# Nanobody replacements against a Verrucomicrobiota acyl-CoA thioesterase

Target, acyl-CoA thioesterase from Verrucomicrobiota: MSDERIFQQTITVDKSHIDVNGHVNNVVYVQWMQDVAYAHSSSVGYDNKRLSELGSTWVIRSHFVKYHRPALLGDELIAYTWPGSIKKASALRKYKFVRVKDGATVASGESDWVYIDRNTGRPKAIEDEILSVFAELPADEEP

Starting nanobody, numbered sequentially along the chain: QVQLQESGGGLVQPGGSLRLSCAASGTTLSNLGMGWYRQAPGKERELVASILRGDKTIYAESVEGRFTISRDNVKNTLYLQMNSLKPEDTAMYYCRDLARESWGQGTQVTVSS

The two are predicted to dock like this:
Amino acid sequence: MSDERIFQQTITVDKSHIDVNGHVNNVVYVQWMQDVAYAHSSSVGYDNKRLSELGSTWVIRSHFVKYHRPALLGDELIAYTWPGSIKKASALRKYKFVRVKDGATVASGESDWVYIDRNTGRPKAIEDEILSVFAELPADEEP
Amino acid sequence: QVQLQESGGGLVQPGGSLRLSCAASGTTLSNLGMGWYRQAPGKERELVASILRGDKTIYAESVEGRFTISRDNVKNTLYLQMNSLKPEDTAMYYCRDLARESWGQGTQVTVSS
């Protein structure tokens, strides 16, 4: 069952990602989560330019990352991201990183995004058009 | 319930060919990444080939040039064409949706004279 709300990108682990122990630095996963979230939003028509036209922006309120296994130099990872629960002015986004070589999950995570009025800096209701493309993925359909 | 069913394995002579099939039931074949993996006795499960979004393919070095992964979205089936088979290709072959945690039962490929 394919679900269009699940977005993916491939990542090749290079030297810039690696700590002194030869493993992907834990902080790098936070950057990857943000990157893939922006890529997903852009792919469905809500890049920075479109959000600015709506007078809006997203701000991250929190991250949660669980590290299951270390990833190593040269690993190919698939980063999956999909929408979780959505509130009036905020949205939960979920993430999973899978190593292609053995199919193992190396990390998973969540981030809490707040929808902000660019002019006032205050939270505002998420536009209906955005809600229609980021409807919560049911738990039994998650990667 | 999503289920993947592998078939097409068997006994073949060195230099021979086989085509493995993976049929999806209960859902369409995932465009989020599909792969073939294999496990020989006493060894870890390893990637054979994967097909990712945009039909990007990744092959294990040991099979590159001999094996071809493909998909038929009309038949809802993933394929692995295996040519120039060698005894070291002997293993249980598994199809997997890379976004999911479960494995199928596999199909045995045995290459011997």

All structures and binding outcomes here are computed predictions, not measurements.

## Mutant 1

Problem: The starting nanobody is the first reference, meaning the best design so far. What happens when its CDR1 residue Gly33 changes to Ser?

Solution: Computed binding goes up, and this mutant becomes the reference. Glycine makes no steady contact, whereas serine hydrogen-bonds to target Gln8. Elsewhere, binder Leu32 loses its contacts, but Lys56 and Ile58 engage target Glu76 and Leu98 reaches target Val100. The gain may owe more to this resettling than to the hydroxyl itself.

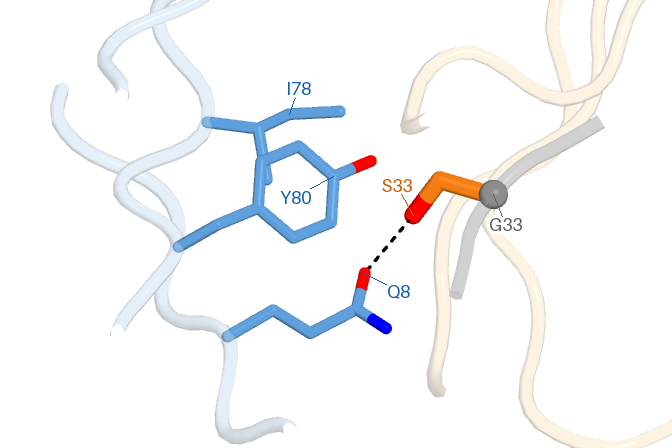
Gly33 to Ser near Gln8, Ile78 and Tyr80, with the old residue gray, the new one orange and the target's residues blue. Dashes in these pictures mark polar contacts in a single prediction; only those that persist from model to model count as bonds in the text.

## Mutant 2

Problem: How does the nanobody fare with Asn31 to Lys in CDR1 and Glu101 to Leu in CDR3?

Solution: Computed binding goes down sharply, and the reference stays. Asn31 hydrogen-bonds to target Ser2 and, through its backbone, Gln8. Glu101 forms a salt bridge with target Lys96 and a hydrogen bond to Thr105. The mutant has no reliable placement on the target, and either replacement could be responsible.

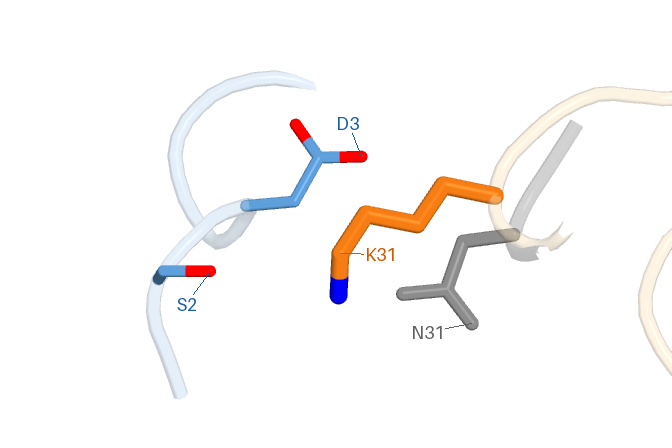
Asn31 to Lys, with target Ser2 and Asp3.

## Mutant 3

Problem: What does Leu52 to Ser do in CDR2?

Solution: It sends computed binding far down and is dropped. Leu52 only grazes target Thr10, Ile78 and Val100, yet with serine no trustworthy complex emerges. Such light contacts hardly explain the loss; leucine may shield this largely nonpolar patch or support the loop.

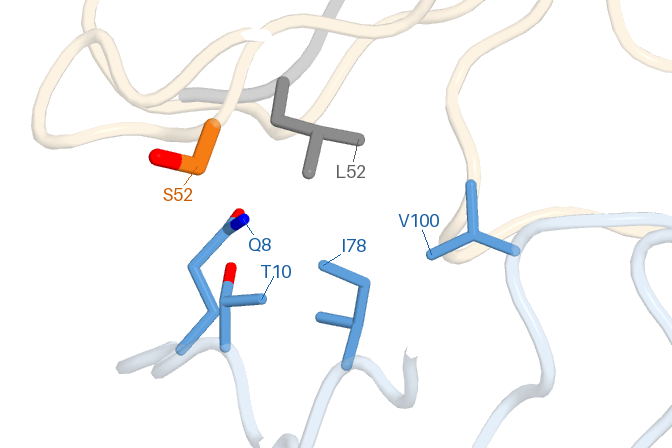
Leu52 to Ser, with target Gln8, Thr10, Ile78 and Val100.

## Mutant 4

Problem: What follows from Leu32 to Thr in CDR1 together with Ser50 to Asn in CDR2?

Solution: Computed binding goes down steeply, so neither is kept. In the reference, Leu32 has no lasting target contact and Ser50 just brushes target Val100. The mutant's position is uncertain, and the old contacts do not say why.

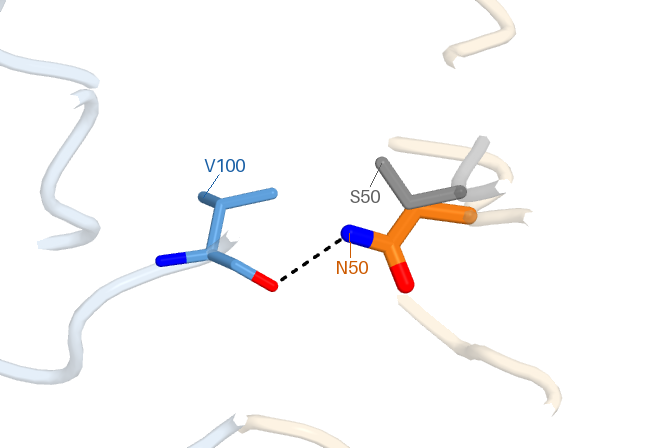
Ser50 to Asn, with target Val100.

## Mutant 5

Problem: How does CDR3 respond to Arg96 to Trp and Leu98 to Asn?

Solution: The pair is set aside after computed binding goes far down. Arg96 hydrogen-bonds to the backbone of target Gly103, and Leu98 rests against target Ile78 and Val100. No dependable binding mode remains. Tryptophan may not match arginine's flexible reach, and polar asparagine may suit the hydrophobic patch poorly, but their effects cannot be separated.

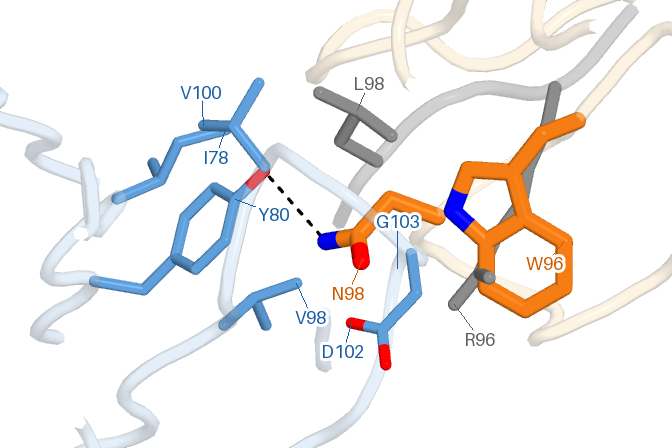
Arg96 to Trp and Leu98 to Asn, with target Ile78, Val100 and Gly103.

## Mutant 6

Problem: What is the effect of Ala99 to Val in CDR3?

Solution: Computed binding goes down heavily, and alanine stays. Ala99 lies against target Tyr80 and Pro143 while its backbone hydrogen-bonds to Tyr80 and Lys96. The valine mutant finds no convincing fit, probably because a branched side chain keeps the backbone from approaching so closely.

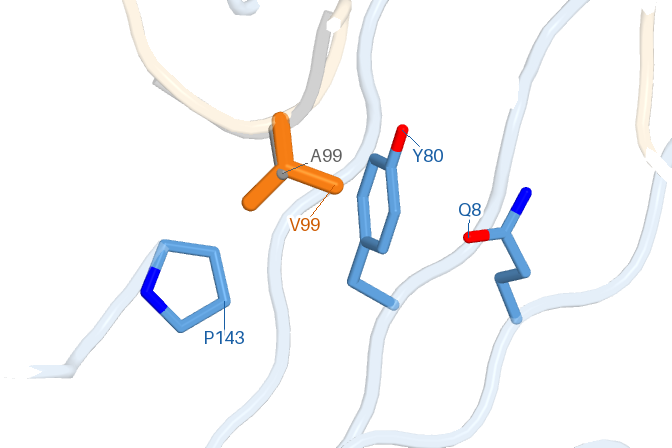
Ala99 to Val, with target Gln8, Tyr80 and Pro143.

## Mutant 7

Problem: What comes of Thr28 to Trp in CDR1 with Glu101 to Tyr in CDR3?

Solution: Computed binding goes a long way down, leaving the reference unchanged. Thr28 hydrogen-bonds to the backbone of target Met1, and Glu101 pairs with target Lys96. The mutant cannot be placed with confidence. Either aromatic ring might be too bulky.

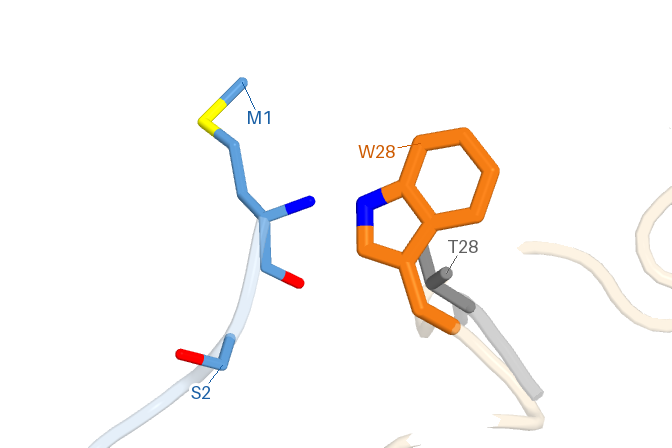
Thr28 to Trp, with target Met1 and Ser2.

## Mutant 8

Problem: How do Arg53 to Tyr in CDR2 and Leu98 to Val in CDR3 compare with the reference?

Solution: Computed binding goes down, and both are discarded. Tyr53 still touches target Gln8, Val98 still meets target Ile78 and Val100, and binder Leu52 gains packing on target Thr10. However, binder Arg96, Ala99 and Glu101 lose contacts with target Gly103, Tyr80 and Thr105, respectively. The shorter valine may shift CDR3, though tyrosine could also contribute.

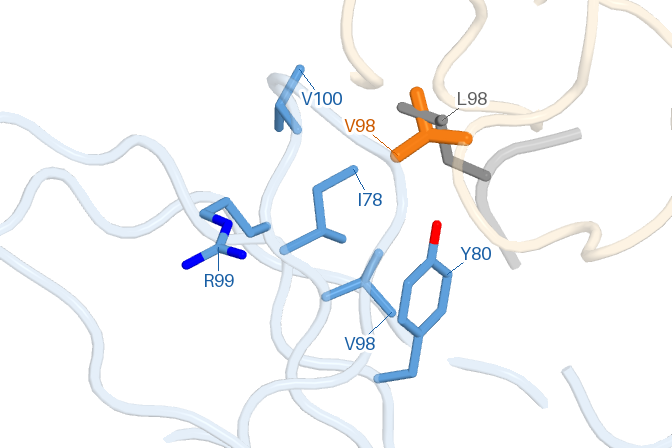
Leu98 to Val, with target Ile78, Tyr80 and Val100.

## Mutant 9

Problem: What results from Lys56 to Arg in CDR2 and Glu101 to Pro in CDR3?

Solution: Computed binding goes up, and both enter the reference. Arg56 keeps the salt bridge to target Glu76, while Pro101 gives up glutamate's polar contacts and only skims target Lys96. Arginine may pair better with the carboxylate, or proline may stiffen the loop. Either way, the Glu101 salt bridge is dispensable here, so its loss alone is unlikely to explain mutants 2 and 7.

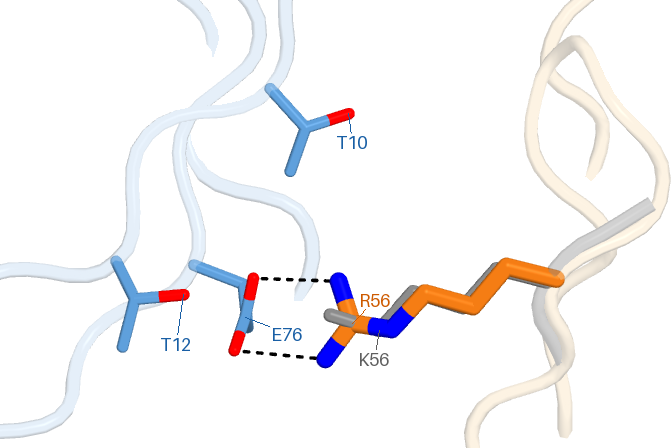
Lys56 to Arg, with target Thr10, Thr12 and Glu76.

## Mutant 10

Problem: What does Asn31 to Tyr change in CDR1?

Solution: Computed binding holds about level, and Asn31 is retained. Both residues lie against target Ser2 and hydrogen-bond to target Gln8 through the backbone. That bond needs no particular side chain, which may explain the tolerance.

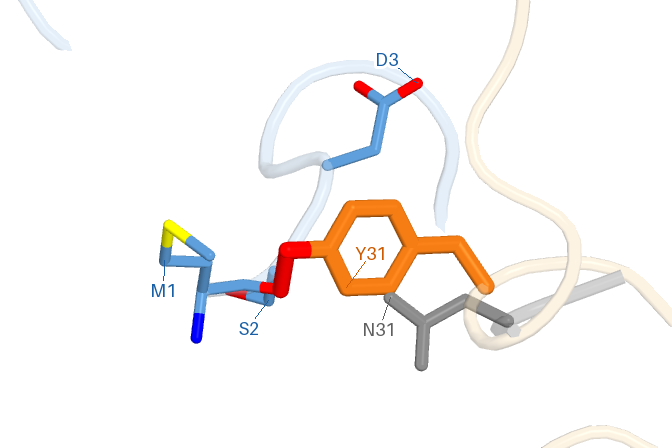
Asn31 to Tyr, with target Met1, Ser2 and Asp3.

## Mutant 11

Problem: Where do Leu52 to Ile in CDR2 and Leu98 to Glu in CDR3 leave the design?

Solution: Computed binding goes down drastically, so both leucines remain. They sit by target Ile78 and Val100, Leu52 only loosely, and the mutant yields no credible arrangement. Burying a charge against these hydrophobic residues is probably costly, although isoleucine's different branching may also matter.

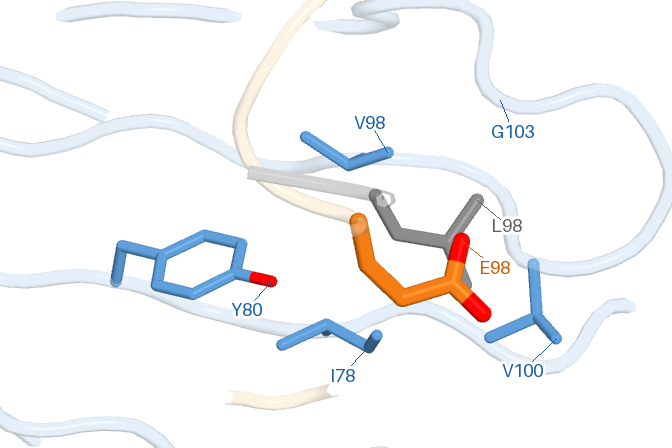
Leu98 to Glu, with target Ile78, Val98 and Val100.

## Mutant 12

Problem: What happens with Ser50 to Gln in CDR2?

Solution: Down goes computed binding, by a wide margin, and serine stays. Ser50 makes only glancing contact with target Val100, and the glutamine mutant has no well-defined position. There may be little room for a larger polar group, which would also fit asparagine in mutant 4.

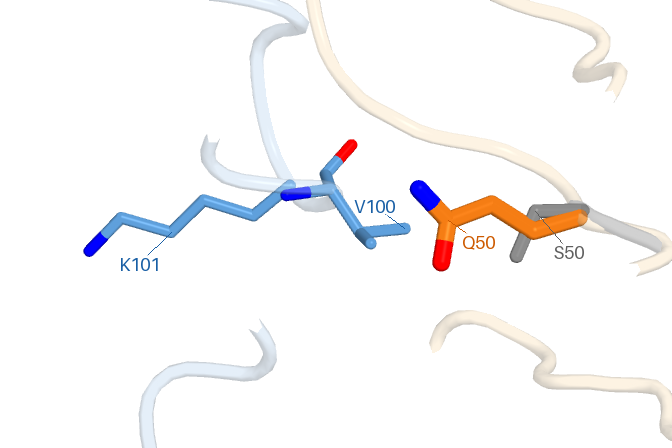
Ser50 to Gln, laid onto the reference structure, with target Val100 and Lys101.

## Mutant 13

Problem: How does the nanobody respond to Arg53 to Lys in CDR2 and Arg100 to Phe in CDR3?

Solution: Computed binding goes up, making this the new reference. Lys53 lies against target Gln8 as arginine did. Phe100 trades hydrogen bonds to the backbone of target Glu141 and Glu142 for packing against Glu142 and Pro143, while binder Leu47 loses its backbone bond to target Lys101. Aromatic rings sit well against proline, a plausible source of the gain, but neither replacement is tested alone.

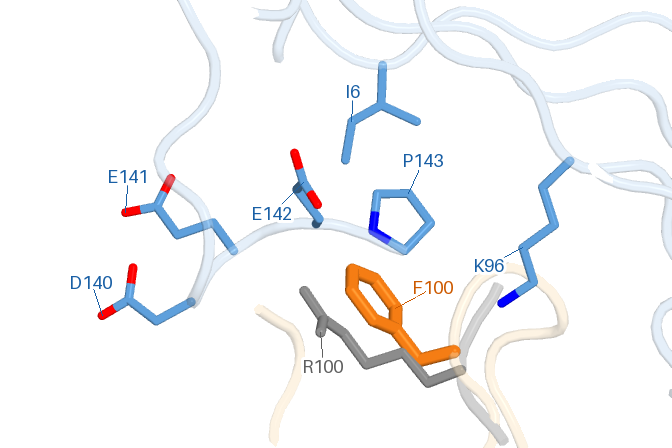
Arg100 to Phe, with target Glu141, Glu142 and Pro143.

## Mutant 14

Problem: What do Leu29 to Ile and Ser33 to Ala do in CDR1?

Solution: Computed binding is essentially unchanged, and the reference stands. Neither residue at binder position 29 contacts the target steadily. Ala33 loses the hydrogen bond to target Gln8 but still packs against target Ile78, suggesting that filling this small space matters more than the hydroxyl.

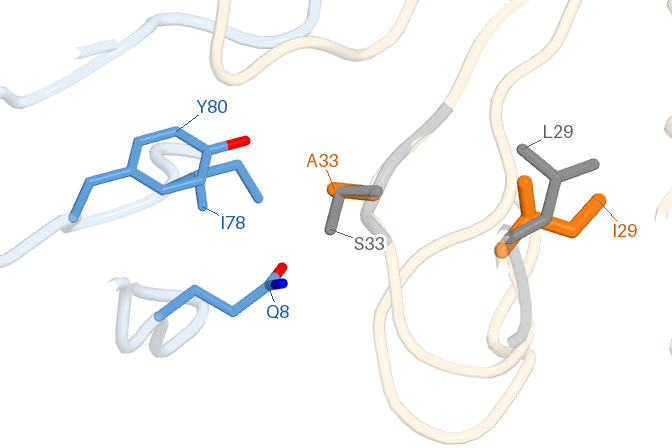
Leu29 to Ile and Ser33 to Ala, with target Gln8, Ile78 and Tyr80.

## Mutant 15

Problem: What is the outcome of Arg56 to Phe in CDR2?

Solution: Computed binding goes down markedly, and arginine is kept. Phenylalanine cannot form the salt bridge to target Glu76, and the modelled complex becomes unreliable. Since lysine and arginine both make that bridge, positive charge appears to be what this position needs.

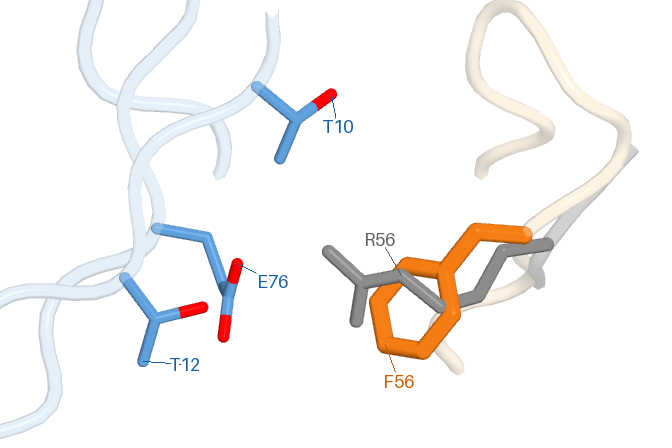
Arg56 to Phe, with target Thr10, Thr12 and Glu76.

## Mutant 16

Problem: How does Leu52 to Phe in CDR2 combine with Leu98 to Gly in CDR3?

Solution: Computed binding goes far down, and neither is carried forward. In the reference, Leu52 rests on target Thr10 and Leu98 covers target Ile78 and Val100. The mutant settles into no clear orientation. Glycine strips away that cover and phenylalanine may crowd its neighbors; either could account for the loss.

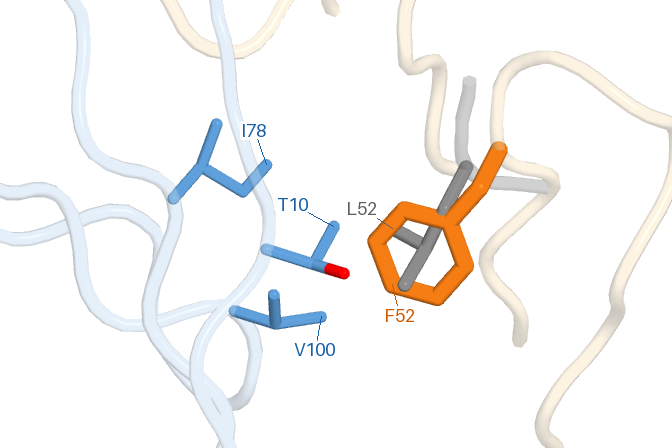
Leu52 to Phe, laid onto the reference structure, with target Thr10, Ile78 and Val100.

## What this target wants

The best design is mutant 13, which carries Gly33 to Ser, Arg53 to Lys, Lys56 to Arg, Arg100 to Phe and Glu101 to Pro. Its computed binding is far above the start's, and its interface is predicted with confidence.

Final sequence: QVQLQESGGGLVQPGGSLRLSCAASGTTLSNLSMGWYRQAPGKERELVASILKGDRTIYAESVEGRFTISRDNVKNTLYLQMNSLKPEDTAMYYCRDLAFPSWGQGTQVTVSS

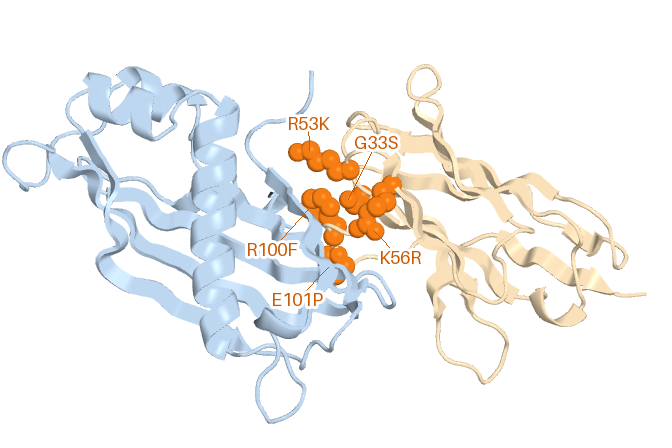
The final complex, with the target pale blue, the nanobody pale orange and the side chains that differ from the start as orange spheres.

The predictions favor hydrophobic cover for target Ile78 and Val100, supplied by binder Leu98, with Leu52 nearby on target Thr10. They also favor a positive charge at binder position 56 facing target Glu76, serine or alanine at 33, and small residues at 50 and 99, where Ala99's backbone bonds to target Tyr80 and Lys96. Binder Tyr37 and Arg96 hydrogen-bond to the target backbone at Val100 and Gly103, respectively. Phe100 against target Pro143 and proline at binder position 101 are favored too, though each arrives with another replacement.

The predictions argue against enlarging binder Ser50 or Ala99, making Leu52 small and polar, or removing the charge at 56. Replacing Leu98 also looks risky: computed binding goes down in every such mutant, although each carries a second change.